User: What surface does this nanobody cover on its target, the bacterial molybdopterin synthase sulfur carrier subunit?

Target: MKIFLKYFSIYRDRFQKEEATRDYPSASSIKEIFLSHFQEGEDVEKFLKYTRFAVNAEFVPIETILNEGDELVFIPPVSGG

Starting nanobody: QVQLQESGGGLVQAGGSLRLSCAASAANFSSYIMGWYRQAPGKERAAAAAAASPDIGIAADSVKGRFTISRDNAKNTVYLQMNSLKPEDTAVYYCAADDYYDPSERYWGQGTQVTVSS

Predicted structure:
Amino acid sequence: MKIFLKYFSIYRDRFQKEEATRDYPSASSIKEIFLSHFQEGEDVEKFLKYTRFAVNAEFVPIETILNEGDELVFIPPVSGG
Amino acid sequence: QVQLQESGGGLVQAGGSLRLSCAASAANFSSYIMGWYRQAPGKERAAAAAAASPDIGIAADSVKGRFTISRDNAKNTVYLQMNSLKPEDTAVYYCAADDYYDPSERYWGQGTQVTVSS
Repeated sequence: MKIFLKYFSIYRDRFQKEEATRDYPSASSIKEIFLSHFQEGEDVEKFLKYTRFAVNAEFVPIETILNEGDELVFIPPVSGG
Repeated sequence: QVQLQESGGGLVQAGGSLRLSCAASAANFSSYIMGWYRQAPGKERAAAAAAASPDIGIAADSVKGRFTISRDNAKNTVYLQMNSLKPEDTAVYYCAADDYYDPSERYWGQGTQVTVSS
């Protein structure tokens, strides 16, 4: 399953890119895709708590199952709006 | 309590442009994720675009490159610039505000009709 990713703010800085395309198993959740961006053993609790997710411009729960060609955006906490 | 008021809808020929506005009455507008949704006749309401901040705007695939969302936190207003309009863009367009820290809470405007004639 091909997923298009867009990175803003801290994620753009962390991954040194604004966008990526990655392949995931069919019926992968946002949570699985998000966690695949971090190393094993890395403390991700704050990222999980404060990140919101959008699929095709709709804000959705982290448990949402994605489809082929979906665009997933990681939305970090905003400061100063 | 957030109240939202859409404006700027109307009738336009295919290939034309419209700019929608949504004025928000909110104590902390910058803490809301603002979005535009649309509902065509006989269809479910679907996201068109969203702005988490002045710097973070996203658009649905069906309108990408044609619709641009922007927001002005000083004026408590979000905009949807709609270019290269098509008959399939005909819908009621709704402004929405999602609390960034409580995603179960969403506020809706009354909607504004956009009709694109061929």

Reply: It covers a largely nonpolar patch formed by the target's F8, A57, F59, V73, P76 and P77, with charged R52, E58 and E71 alongside. Both chains are numbered sequentially, without an antibody scheme. All structures and binding effects here come from computation rather than measurement. Each variant is compared with the parent, the best design up to that point.

User: What does I33L do in CDR1?

Reply: It gives a large predicted gain and becomes the parent. Leucine keeps isoleucine's contact with target F59 and also reaches target R52. Binder A50 and A52 gain contacts, while binder I58 and P103 lose some. Moving the side chain's branch away from the backbone may let the surfaces settle together better.

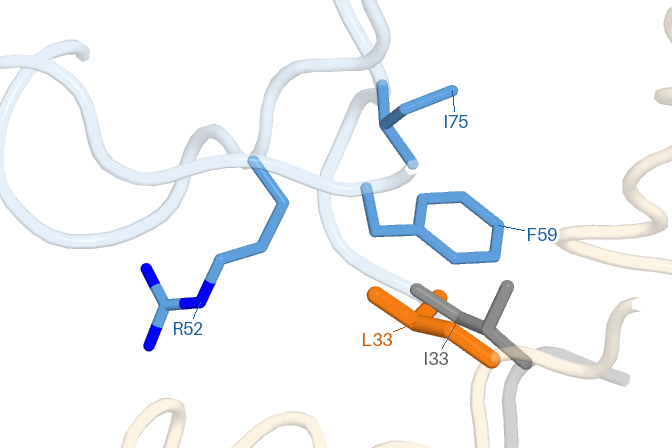
I33L beside target R52, F59 and I75, with the old side chain gray, the new one orange and target residues blue. Dashes in these pictures mark polar contacts in a single prediction; the text goes by what most predictions agree on, which may be fewer bonds.

User: How about Y100V with R106T in CDR3?

Reply: Predicted affinity is far lower, and no reliable pose emerges. In the parent, Y100 lies against target R52 and P77 and hydrogen-bonds with target Y50 and R52. Binder R106 forms a salt bridge with target E58 and a hydrogen bond to the target backbone at F59. Either substitution could be responsible.

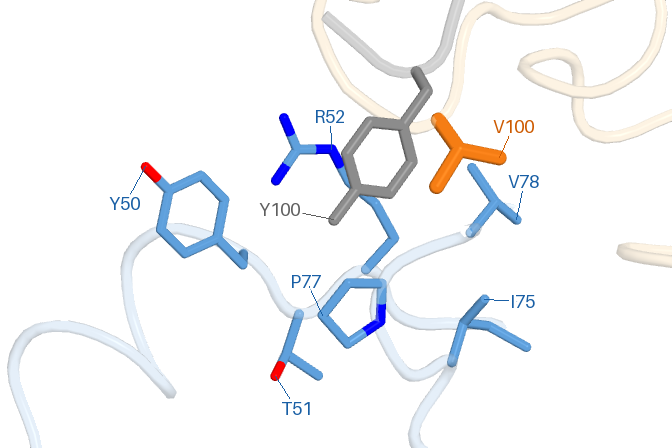
Y100V laid onto the parent's pose, near target Y50, R52 and P77.

User: And N28L with S30E in CDR1?

Reply: Predicted binding is essentially unchanged, so the parent stays. Neither residue at 28 makes a lasting contact. S30 only grazes the target's tail at V78, G80 and G81, and glutamate grazes just V78.

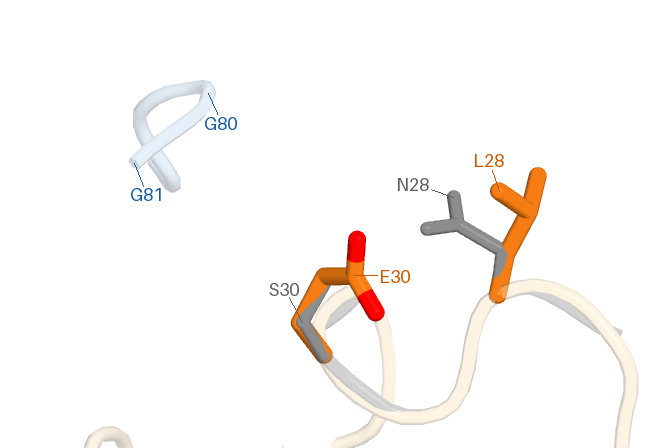
N28L and S30E, with target G80 and G81.

User: What about D55Y in CDR2?

Reply: It makes no real predicted difference and is not kept. Aspartate merely brushes target F8, and the tyrosine ring finds no steady partner.

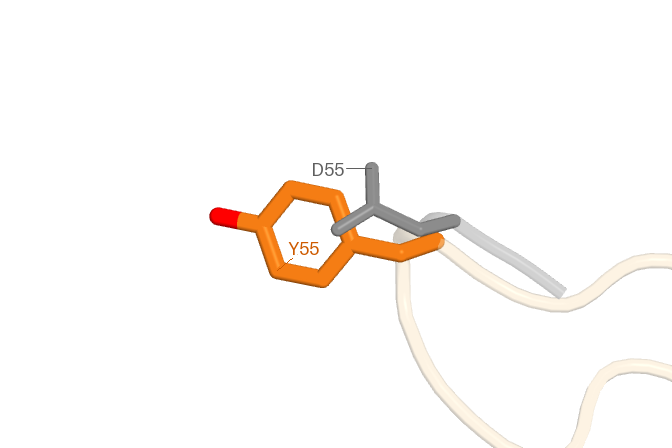
D55Y, with no target residue near enough to draw.

User: What happens with I58F, also in CDR2?

Reply: It is predicted to strengthen binding and is carried forward. Isoleucine touches target A57 and V73; phenylalanine adds target F8 and A54. The broader ring probably covers this hydrophobic patch more fully.

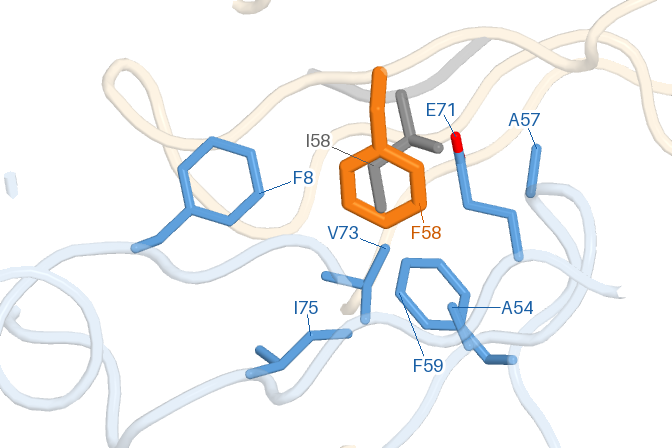
I58F among target F8, A54, A57 and V73.

User: Then F58W together with A59L?

Reply: The pair brings a large predicted loss, with no dependable pose. Tryptophan may be too bulky for the phenylalanine's site, or leucine may crowd a spot where alanine just skims target A57 and E71. The effects cannot be separated.

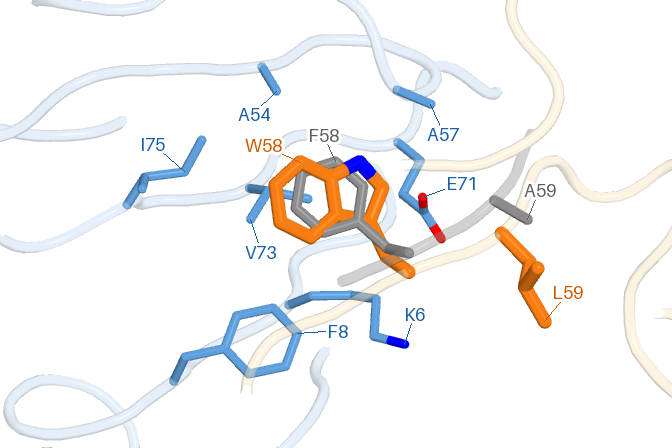
F58W and A59L near target F8, A57, E71 and V73.

User: What does F58H do?

Reply: It is predicted to weaken binding sharply. Histidine keeps target A57 and V73 but loses target F8 and A54, and binder A47 leaves target A57. A smaller, polar ring seems poorly suited to these nonpolar neighbors.

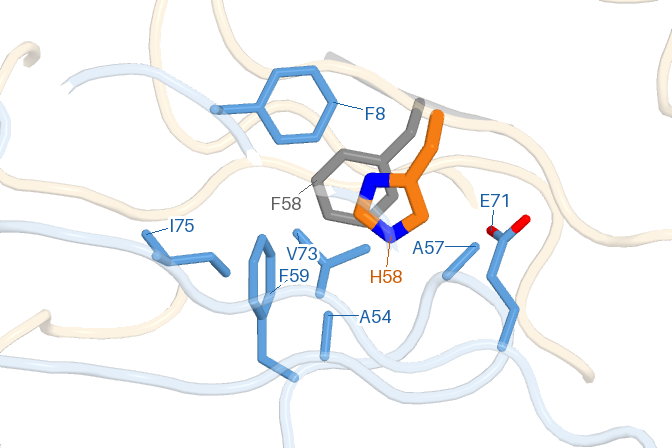
F58H beside target F8, A54, A57 and V73.

User: Back in CDR1, what about L33S?

Reply: Predicted affinity is much lower. Serine still touches target F59 but no longer reaches target R52, and the pose shifts. It probably offers too little nonpolar surface to hold the arrangement.

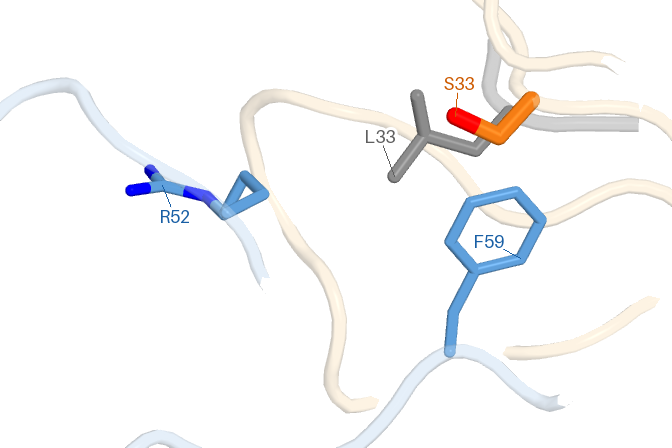
L33S with target R52 and F59.

User: And L33Y?

Reply: That is a predicted loss. Tyrosine retains target R52 and F59 and adds I75, while binder F58 picks up target F59. The added contacts don't explain the result, though a rigid ring may fit less comfortably than leucine.

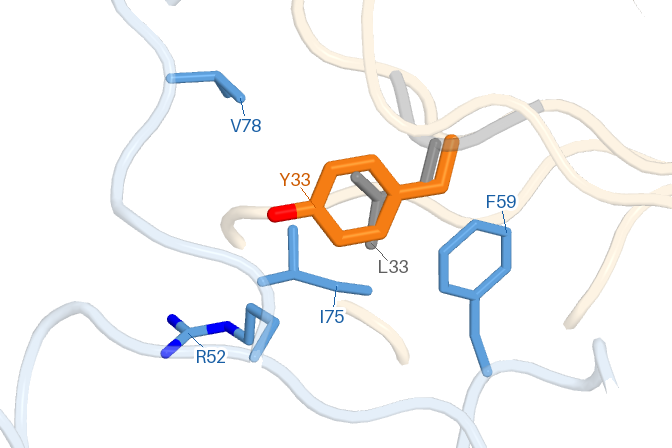
L33Y near target R52, F59 and I75.

User: How does A59R fare in CDR2?

Reply: It is predicted to impair binding. Like alanine, arginine only skims target A57 and E71, forming no salt bridge. Binder F58 gains target F59, but binder A50 loses target A57 and binder A52 loses target I75, suggesting that the long side chain unsettles its neighbors.

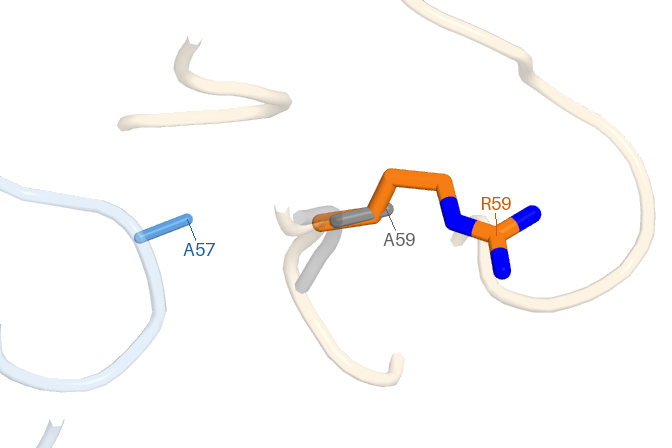
A59R next to target A57.

User: What about L33W?

Reply: The predicted loss is large. Tryptophan touches target R52 and F59 as leucine does, but binder A50, S53 and D98 lose their contacts with target A57, V78 and F59, respectively. Its bulk may prop the surfaces apart.

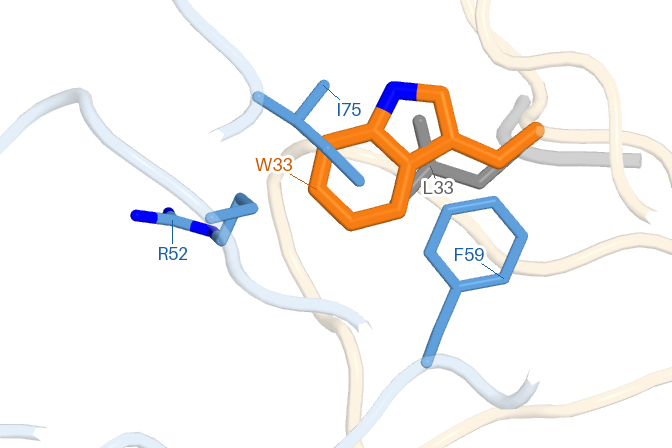
L33W with target R52, F59 and I75.

User: And S53R in CDR2 with Y100H in CDR3?

Reply: Together they are predicted to weaken binding greatly, leaving the pose uncertain. The parent's small S53 rests against target V78, where arginine may lack room. Histidine also changes the ring beside target R52, so neither can be singled out.

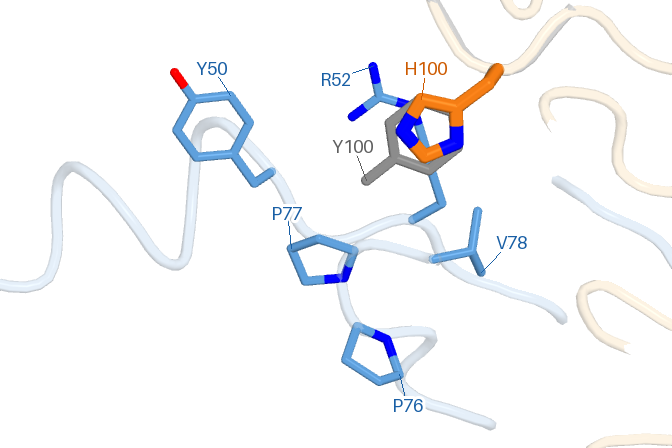
Y100H laid onto the parent's pose, near target Y50, R52 and P77.

User: What about L33F with A50L in CDR2?

Reply: Predicted affinity is far lower, and no convincing pose is found. In the parent, both residues touch target F59, with binder A50 also meeting target A57. Enlarging both may overfill the space, though one alone might do so.

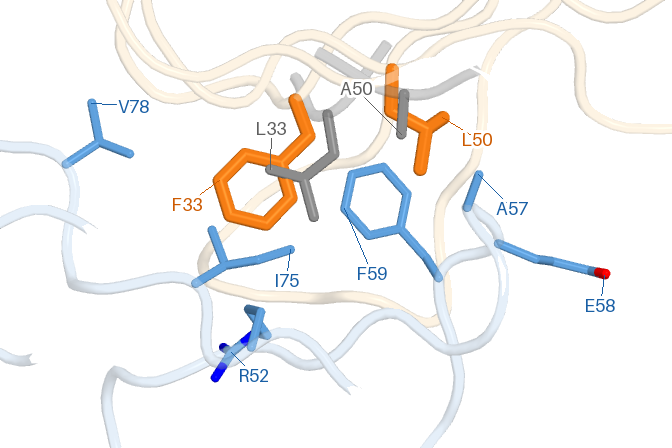
L33F and A50L around target R52, A57 and F59.

User: What does the reversal L33I do?

Reply: It produces a large predicted loss. Isoleucine touches both target R52 and F59 this time, so reaching R52 cannot by itself explain leucine's advantage. Binder Y37 loses target E58, and binder A47 and A50 lose target A57. Shape at 33 appears to govern how the surrounding surface fits.

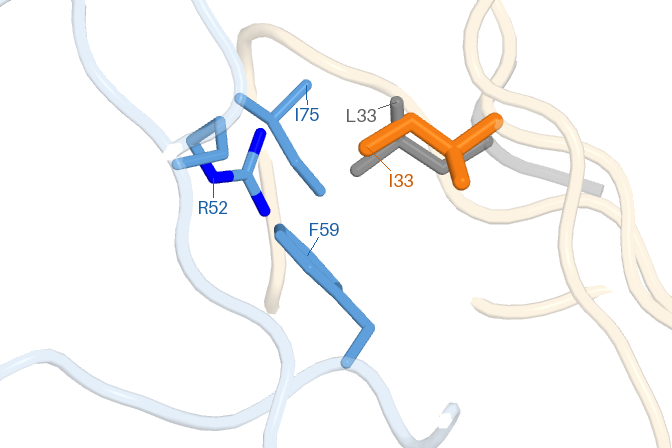
L33I beside target R52, F59 and I75.

User: How about Y100N in CDR3?

Reply: Predicted affinity is about level, and the parent stays. Asparagine gives up tyrosine's packing against target R52 and its hydrogen bond to the target's Y50 backbone. The bond from the binder's own backbone to target R52 remains, so the ring appears dispensable.

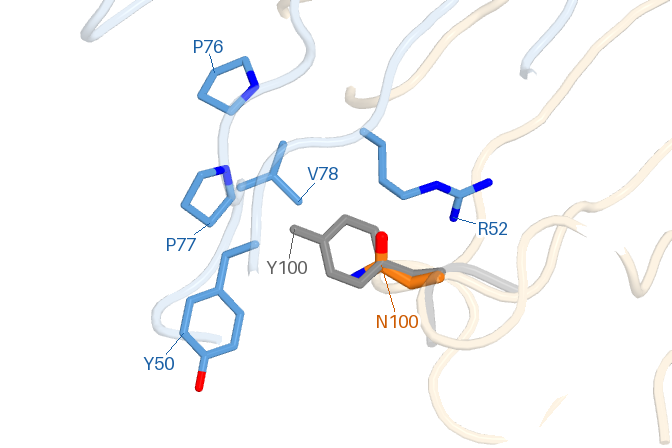
Y100N near target Y50, R52 and P77.

User: And I56L in CDR2 with Y100W?

Reply: The combination is predicted to impair binding. Leucine keeps isoleucine's contacts with target F8 and P76. Tryptophan keeps the backbone bond to target R52 and spreads onto target Y50, P76 and P77, but loses the hydrogen bond to Y50. Binder A52 also leaves target I75. Either substitution could account for the outcome.

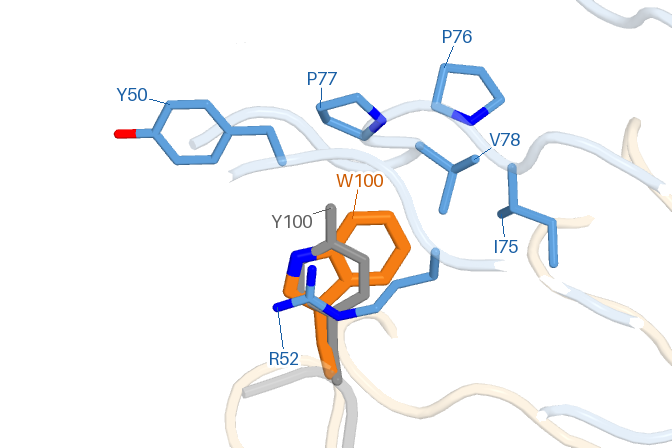
Y100W among target Y50, R52, P76 and P77.

User: What does S53M do?

Reply: Predicted affinity is lower. Methionine keeps serine's contact with target V78 and adds P76, so the contacts offer no clear explanation. A long side chain may be awkward beside the target's tail.

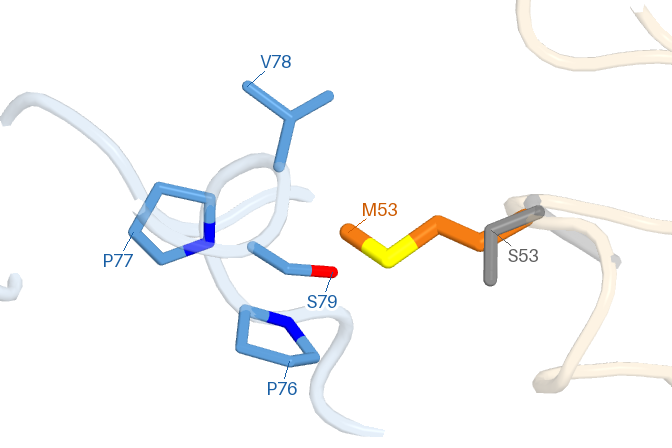
S53M alongside target P76, P77 and V78.

User: What about G57Q in CDR2 with P103Q in CDR3?

Reply: They give a predicted gain, and both are kept. Position 57 only brushes target F8 before and after. At 103, glutamine lies against target R52, where the parent's proline has no steady contact. That may help, but replacing glycine and proline also alters backbone flexibility, and neither substitution is tested alone.

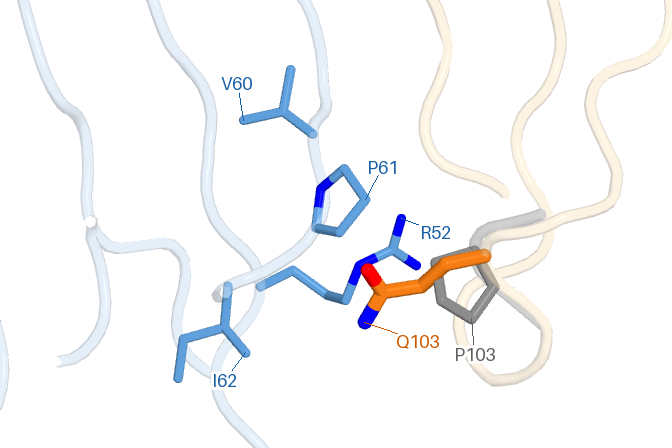
P103Q near target R52, V60 and P61.

User: Which design is best overall?

Reply: The one carrying I33L, I58F, G57Q and P103Q. Its predicted affinity is far higher than the starting nanobody's, with moderate confidence in the modelled interface.

Final nanobody: QVQLQESGGGLVQAGGSLRLSCAASAANFSSYLMGWYRQAPGKERAAAAAAASPDIQFAADSVKGRFTISRDNAKNTVYLQMNSLKPEDTAVYYCAADDYYDQSERYWGQGTQVTVSS

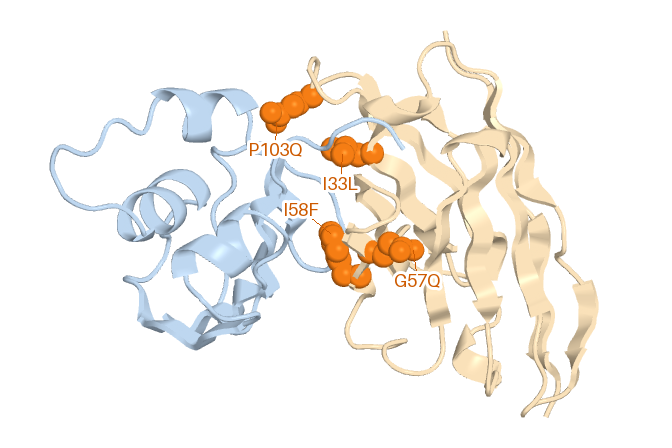
The final complex, with the target pale blue, the binder pale orange and side chains that differ from the start as orange spheres.

User: What does this target want from a binder?

Reply: The predictions favor closely fitted nonpolar side chains at two binder positions: leucine at 33, against target R52 and F59, and phenylalanine at 58, over target F8, A54, A57 and V73. They also favor the glutamines at 57 and 103, as a pair.

Around these, the model has binder A47, A50 and A52 close against the target and binder I56 on target F8 and P76. Binder R106 and K64 form salt bridges with target E58 and E71, though their individual worth is untested. Binder position 100 bonds to target R52 through its backbone and accepts tyrosine or asparagine, while the substitutions tried at 28, 30 and 55 matter little.

The predictions argue against serine, isoleucine or large rings at binder position 33, histidine at 58, and long replacements for binder S53 and A59. They favor side chains that preserve the neighboring fit over those that merely touch more of the target.